A helical surface that mixes acidic and basic side chains with small nonpolar patches poses a double problem: a binder must pair with the charges while covering the hydrocarbon between them. Here the surface belongs to a NIPSNAP domain-containing protein from Chloroflexota, and the binder is a nanobody. All structures and changes in binding described here come from computation, and none from measurement.

Target sequence: MIYELRTYWAHPGKIEALHHRFRSLTLDIFARRGMQVVGFWTPQPATPETGDLVYLMAFSDAAAKEIAWEGFRADPEWQAGKAASEVDGPLVAQIVSTLLEPTDYSPLR

Starting nanobody: QLQLVESGGGLVQAGGSMRLSCAASRNVEDLSVGWHRQAPGKQRELVAKIAFDFIYYADSVKGRFTISRDNTKNTVYLQMNSLKVEDTAVYYCAARDLIEIAYYWGQGTQVTVSS

In silico complex, binder last:
Amino acid sequence: MIYELRTYWAHPGKIEALHHRFRSLTLDIFARRGMQVVGFWTPQPATPETGDLVYLMAFSDAAAKEIAWEGFRADPEWQAGKAASEVDGPLVAQIVSTLLEPTDYSPLR
Amino acid sequence: QLQLVESGGGLVQAGGSMRLSCAASRNVEDLSVGWHRQAPGKQRELVAKIAFDFIYYADSVKGRFTISRDNTKNTVYLQMNSLKVEDTAVYYCAARDLIEIAYYWGQGTQVTVSS
């Protein structure tokens, strides 16, 4: 397994709308597309350096990750829902992605 | 733990209307509920979905099909108007509870549109 850590920064005033989109739309599309989520976390504290929302995805390998995200970005339900959620401007200001290989002592391998 | 029961399918002539119902064992306002269909020899496709304030329709049904929910009856409806022979399929209700990441499926209901 390979893991992708994703850190999101929301635009001012948009963090609750971002949570709502994950809850109501994004997780449902992940489930339908077989995209495995390990967890979601809020940094404590949330600062400009730590981000607003962090989540961890699991994939069989880096090629599978690229194919999965290509499918997600092209998904018609995602495209429609993203547009609807952003009629008053974008929700996400920045995303940082870090690809992670587990160590041999990790419980998640 | 989430049970879904579809009803309302059957035989209808082209140009006609039909309403499918998906009764859930829990409140539907907290669910993402979608209608999928599978025609003979084809892959299952998402037709319409309602999740809180998000509503989606496939291009093939826009303007003809309407998804709605009745929270007092824990039921999601698919109103299908101007039916075409190409709409013939088994229609499945599928739902996901936001708290429990699992997806649940009904057993399906046959819709047959005759010319």

Residues are numbered sequentially along each chain, without an antibody numbering scheme. Each step mutates the working design, the best nanobody so far, which is initially the starting sequence.

The first step, Y103K, is predicted to weaken binding. In CDR3, Y103 hydrogen-bonds to target D28 and lies against target A31 and R32. Lysine may be an unwelcome charge beside that arginine, but the variant cannot be placed reliably on the target, and tyrosine stays.

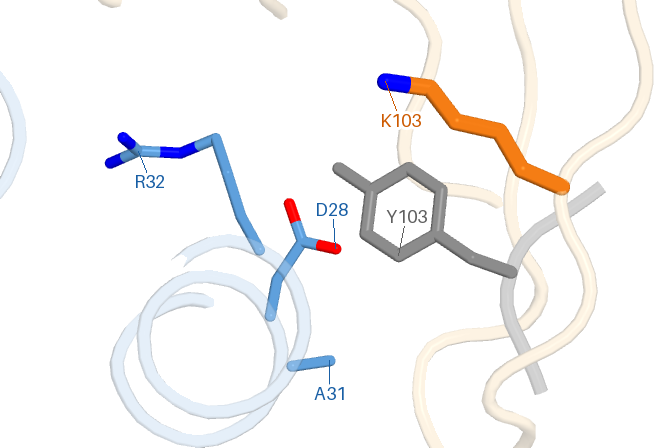
Y103K with target D28, A31 and R32, showing the old side chain in gray, the new one in orange and target residues in blue. Throughout, dashed lines are the polar contacts of just the one model drawn; the text follows the consensus of the predictions, so the two can differ.

With F54G, predicted affinity falls sharply. The CDR2 phenylalanine spans target H20, S24, L25, G81 and S85, whereas the glycine variant has no well-defined binding geometry. Removing the ring probably leaves this patch uncovered, and the mutation is dropped.

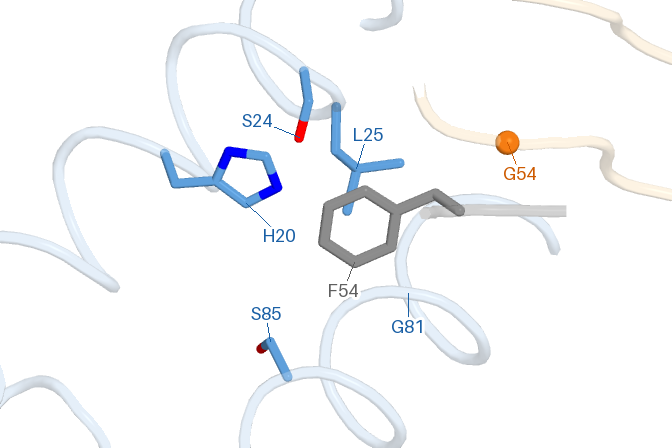
F54G with target H20, S24, L25, G81 and S85.

L98D is predicted to weaken binding greatly and is set aside. L98 in CDR3 rests against target R23. Aspartate might seem a natural partner for arginine, yet no convincing complex emerges, suggesting that this position is better used for nonpolar contact.

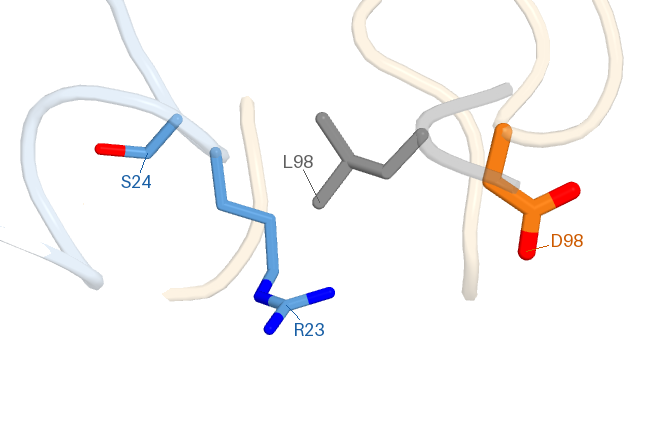
L98D beside target R23 and S24.

The pair K49E/R96H brings a large fall in predicted affinity. Binder K49 forms salt bridges with target D28 and E77, despite the like charge of target R32 nearby, and binder R96 also pairs with D28. Reversing one charge and largely removing the other plausibly breaks this network. The new contacts are uncertain, this step cannot apportion the loss, and neither mutation is kept.

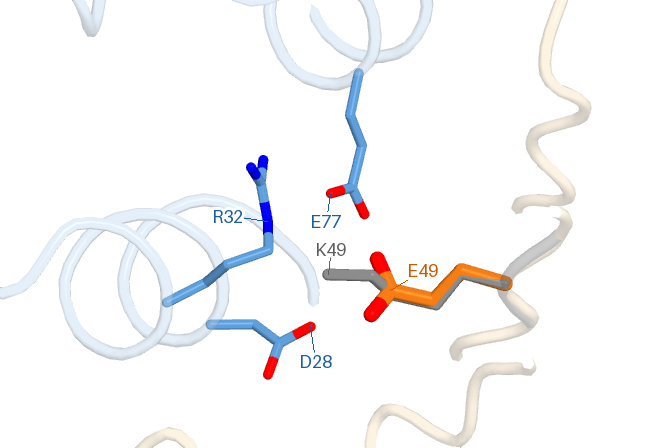
K49E with target D28, R32 and E77, the variant superimposed on the earlier design's pose.

Predicted affinity also falls steeply with D53S. The CDR2 aspartate hydrogen-bonds to target H20, while the serine variant finds no dependable placement. A shorter, neutral side chain may be a poor substitute for carboxylate as the histidine's partner.

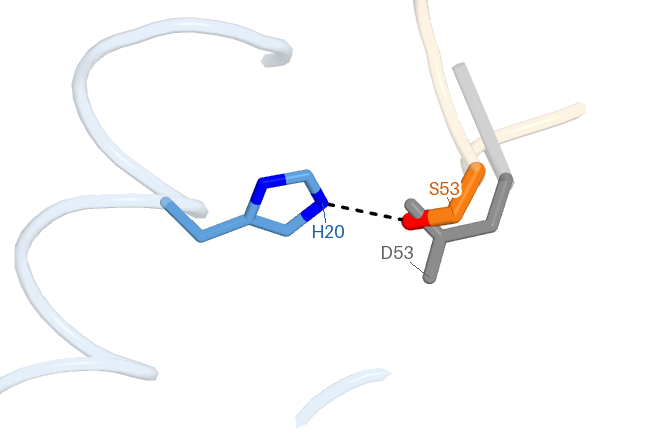
D53S beside target H20.

D53Y, at the same position, is expected to weaken binding severely. Tyrosine offers ample reach and a hydroxyl, but the model cannot establish that it replaces the bond to target H20. Together with serine, it points to a preference for a compact, charged acceptor, and D53 remains.

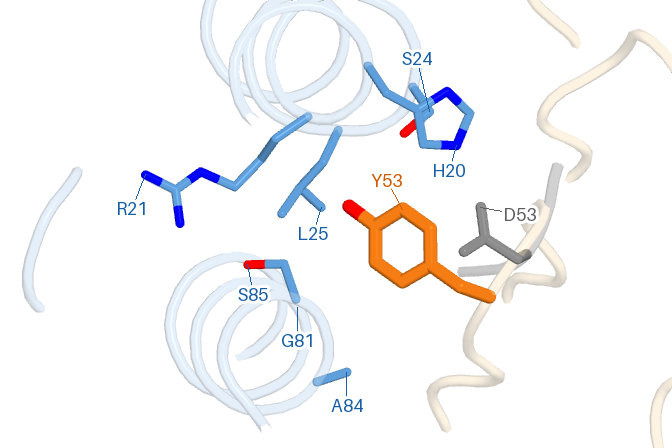
D53Y with target H20, R21, S24, L25, G81, A84 and S85.

With S32T, predicted affinity falls. S32 in CDR1 sits against target D28 and hydrogen-bonds to it. Threonine retains a hydroxyl, so its extra methyl group may crowd the contact or turn the hydroxyl away, although its position is unresolved.

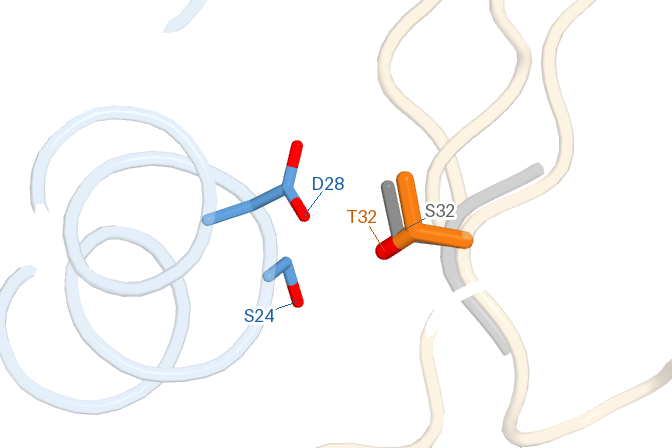
S32T near target S24 and D28.

F54I/Y56N is predicted to weaken binding substantially and is discarded. It removes both the ring over the patch around target L25 and G81 and the tyrosine that leans on target P76 and E77. Reduced nonpolar coverage is a plausible cause, but there is no trustworthy structure, and the effects of the two mutations cannot be separated.

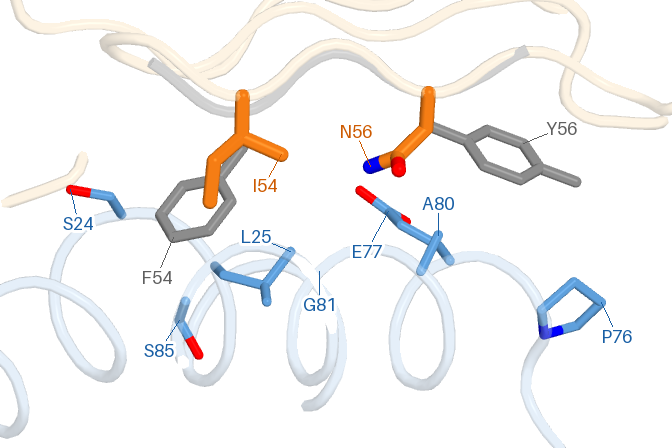
F54I/Y56N overlaid on the earlier design's pose, with target S24, L25, P76, E77, A80, G81 and S85.

R96H alone lowers predicted affinity. The CDR3 arginine lies along target L27 while forming its salt bridge with target D28. Histidine, shorter and mostly neutral, is unlikely to do both, though its contacts remain unclear. The loss is smaller than for K49E/R96H, which implies that K49E adds harm in that pair.

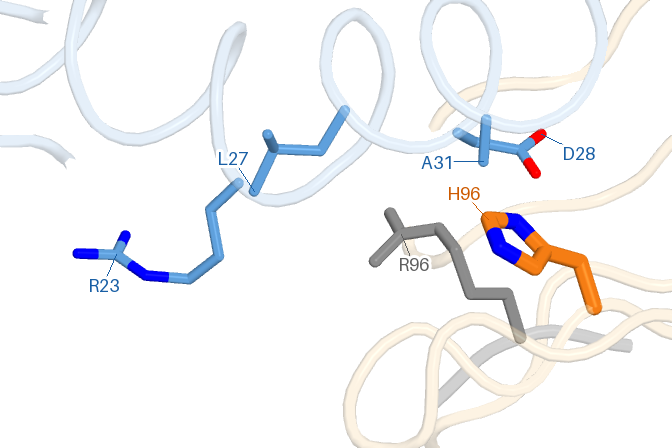
R96H with target R23, L27, D28 and A31.

A steep fall in predicted affinity follows S32W. The small hydroxyl that bonds to target D28 gives way to a bulky indole, and the model no longer settles on a complex. Since even threonine is unfavorable, space here is probably tight, and serine is retained.

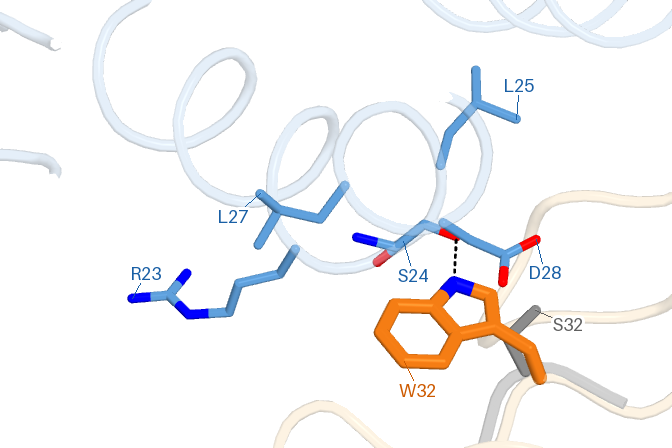
S32W with target R23, S24, L25, L27 and D28.

R96A is predicted to weaken binding markedly. A methyl group can reproduce neither arginine's reach across target L27 nor its charge pairing with target D28. Losing both is the likely explanation, although the bound arrangement is uncertain.

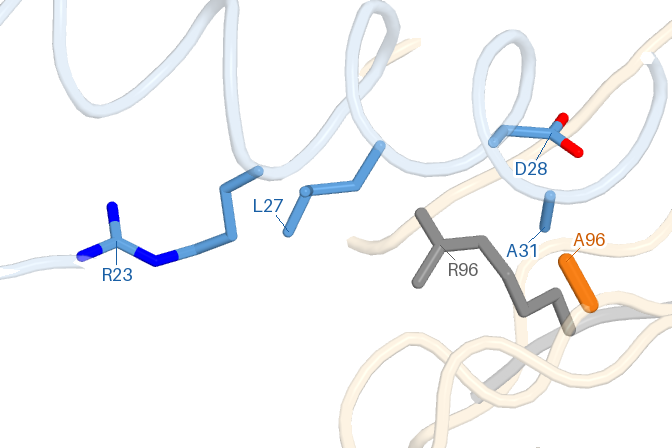
R96A with target R23, L27, D28 and A31.

For R96K, predicted affinity falls far below that of the working design, which is still the starting nanobody. Lysine preserves the charge but gives no reliable fit against target L27 and D28. Arginine's flat, hydrogen-bonding guanidinium may therefore matter beyond its charge, which could also explain why planar histidine costs less than lysine or alanine.

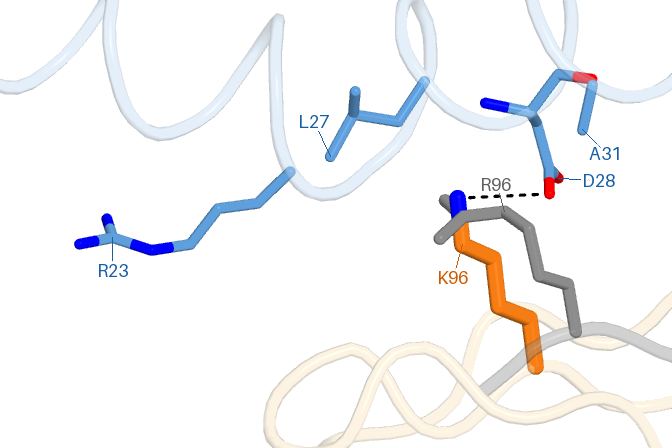
R96K with target R23, L27, D28 and A31.

K49N greatly reduces predicted affinity and is not adopted. Short, neutral asparagine cannot replace the lysine's salt bridges to target D28 and E77. Its own contacts are undetermined, but the result agrees with K49E/R96H in suggesting that these acids favor a long, positive partner.

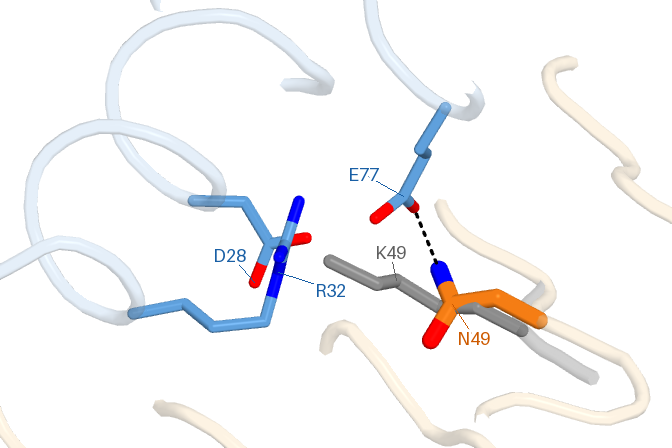
K49N with target D28, R32 and E77.

With Y56L, predicted affinity rises sharply, and the variant becomes the working design. Where tyrosine meets target P76 and E77, leucine covers target A80 and G81, about a helical turn along. Those small residues plausibly let an aliphatic side chain approach the helix closely.

The surrounding interface adjusts too. Binder L46 now touches target E77, binder A51 meets target S24, and binder K49 hydrogen-bonds to the S24 backbone. K49 keeps its salt bridges, but loses its close packing on target D28 and its proximity to the like-charged target R32. Binder F52 leaves target H20. The gain may owe something to this wider reseating.

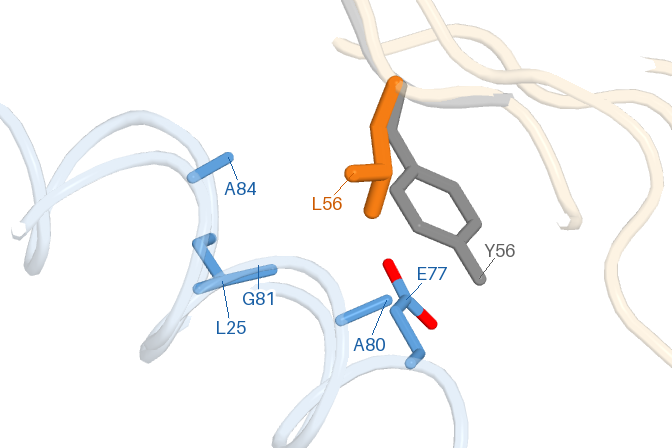
Y56L with target L25, E77, A80, G81 and A84, the old binder superimposed on the new pose.

F52D is predicted to strengthen binding and joins Y56L in the working design. The phenylalanine has no persistent target contact at this stage, whereas aspartate hydrogen-bonds to target H20, alongside binder D53. Binder F54 also gains contact with target A84. An idle ring appears to have been exchanged for a useful polar partner.

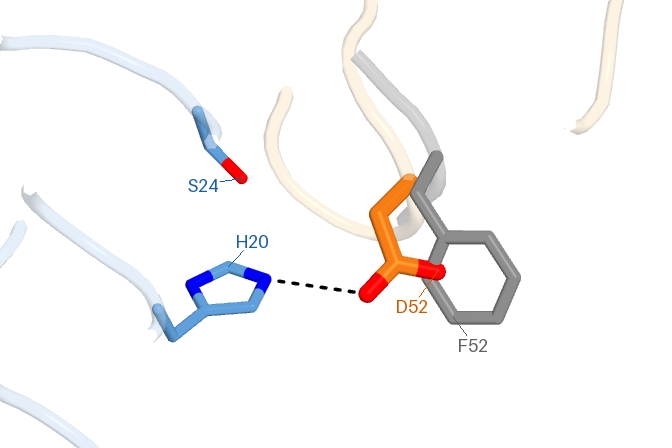
F52D beside target H20 and S24.

Y103L produces a large fall in predicted affinity, so the working design is unchanged. Tyrosine here lies across target D28, A31 and R32, and the leucine variant cannot be positioned with confidence. In the loop as it stands, leucine may fail to cover the same surface.

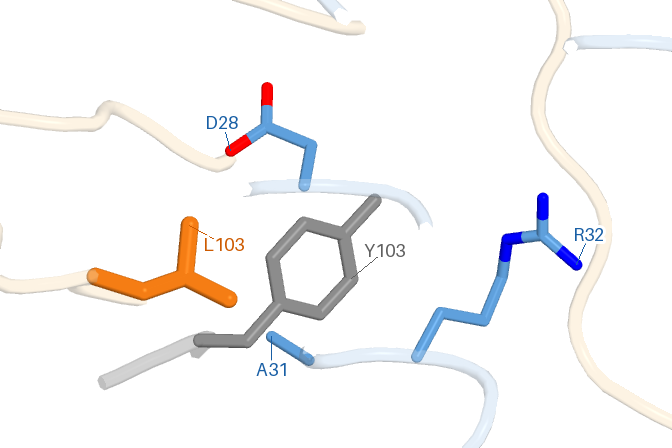
Y103L with target D28, A31 and R32.

L98W is expected to weaken binding and is left behind. Leucine now only grazes target R23 and S24, and tryptophan makes fuller contact with R23. However, binder D52 loses its hydrogen bond to target H20, and binder F54 parts from target A84. The larger ring seems to gain local contact at the expense of the CDR2 fit.

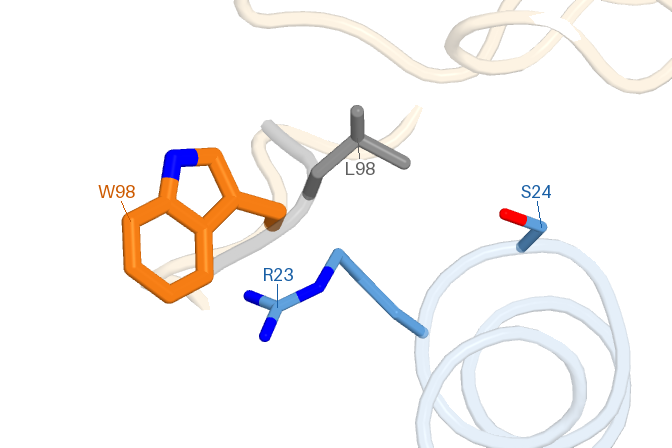
L98W beside target R23 and S24.

With A102P/Y103L, predicted affinity rises, and both mutations are carried forward. Binder L103 touches target A31 and R32 but gives up tyrosine's contact with target D28. Neither alanine nor proline at binder position 102 steadily touches the target. Because Y103L alone is strongly unfavorable in the same background, proline makes the difference, although the contacts do not show how. It may restrict the loop to a shape that suits leucine; its effect without Y103L is untested.

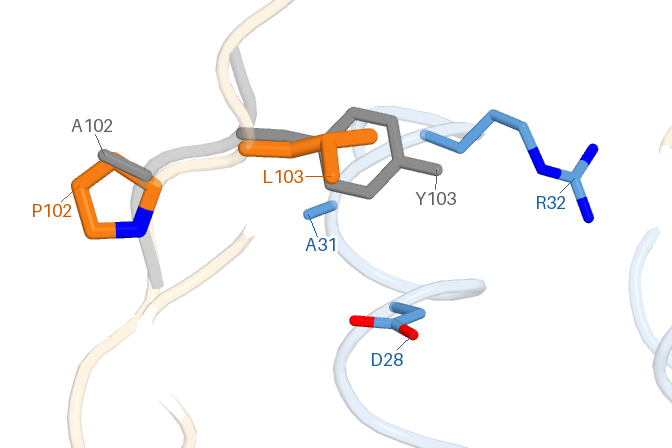
A102P/Y103L with target D28, A31 and R32.

The best design of the series carries F52D/Y56L/A102P/Y103L. Its interface is modelled with confidence, and its predicted affinity is far above that of the start.

Final nanobody: QLQLVESGGGLVQAGGSMRLSCAASRNVEDLSVGWHRQAPGKQRELVAKIADDFILYADSVKGRFTISRDNTKNTVYLQMNSLKVEDTAVYYCAARDLIEIPLYWGQGTQVTVSS

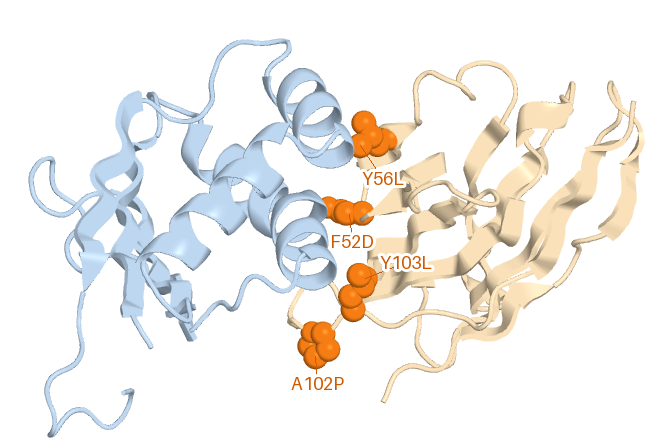
The whole final complex, with the target in pale blue, the binder in pale orange and side chains that differ from the start as orange spheres.

The predictions favor a binder that surrounds target D28 with closely matched partners: a small hydroxyl at binder position 32, a lysine at 49 that also reaches target E77, and an arginine at 96 that also lies on target L27 and bonds to the backbone of target R23. At target H20, they favor aspartates at binder positions 52 and 53.

Around these polar contacts, the preferred side chains are nonpolar. Binder F54 covers target S24, L25, G81 and A84, and binder L56 fits over target A80 and G81. Leucine is the best residue tried at binder position 98, while at 103, facing target A31 and R32, it is favored only together with P102. The predictions argue against added bulk at binder positions 32 and 98, an acid at 98, lysine at 103, and loss of the ring at 54 or the charges at 49 and 53. They also disfavor every replacement tried for binder R96, even one that keeps its charge.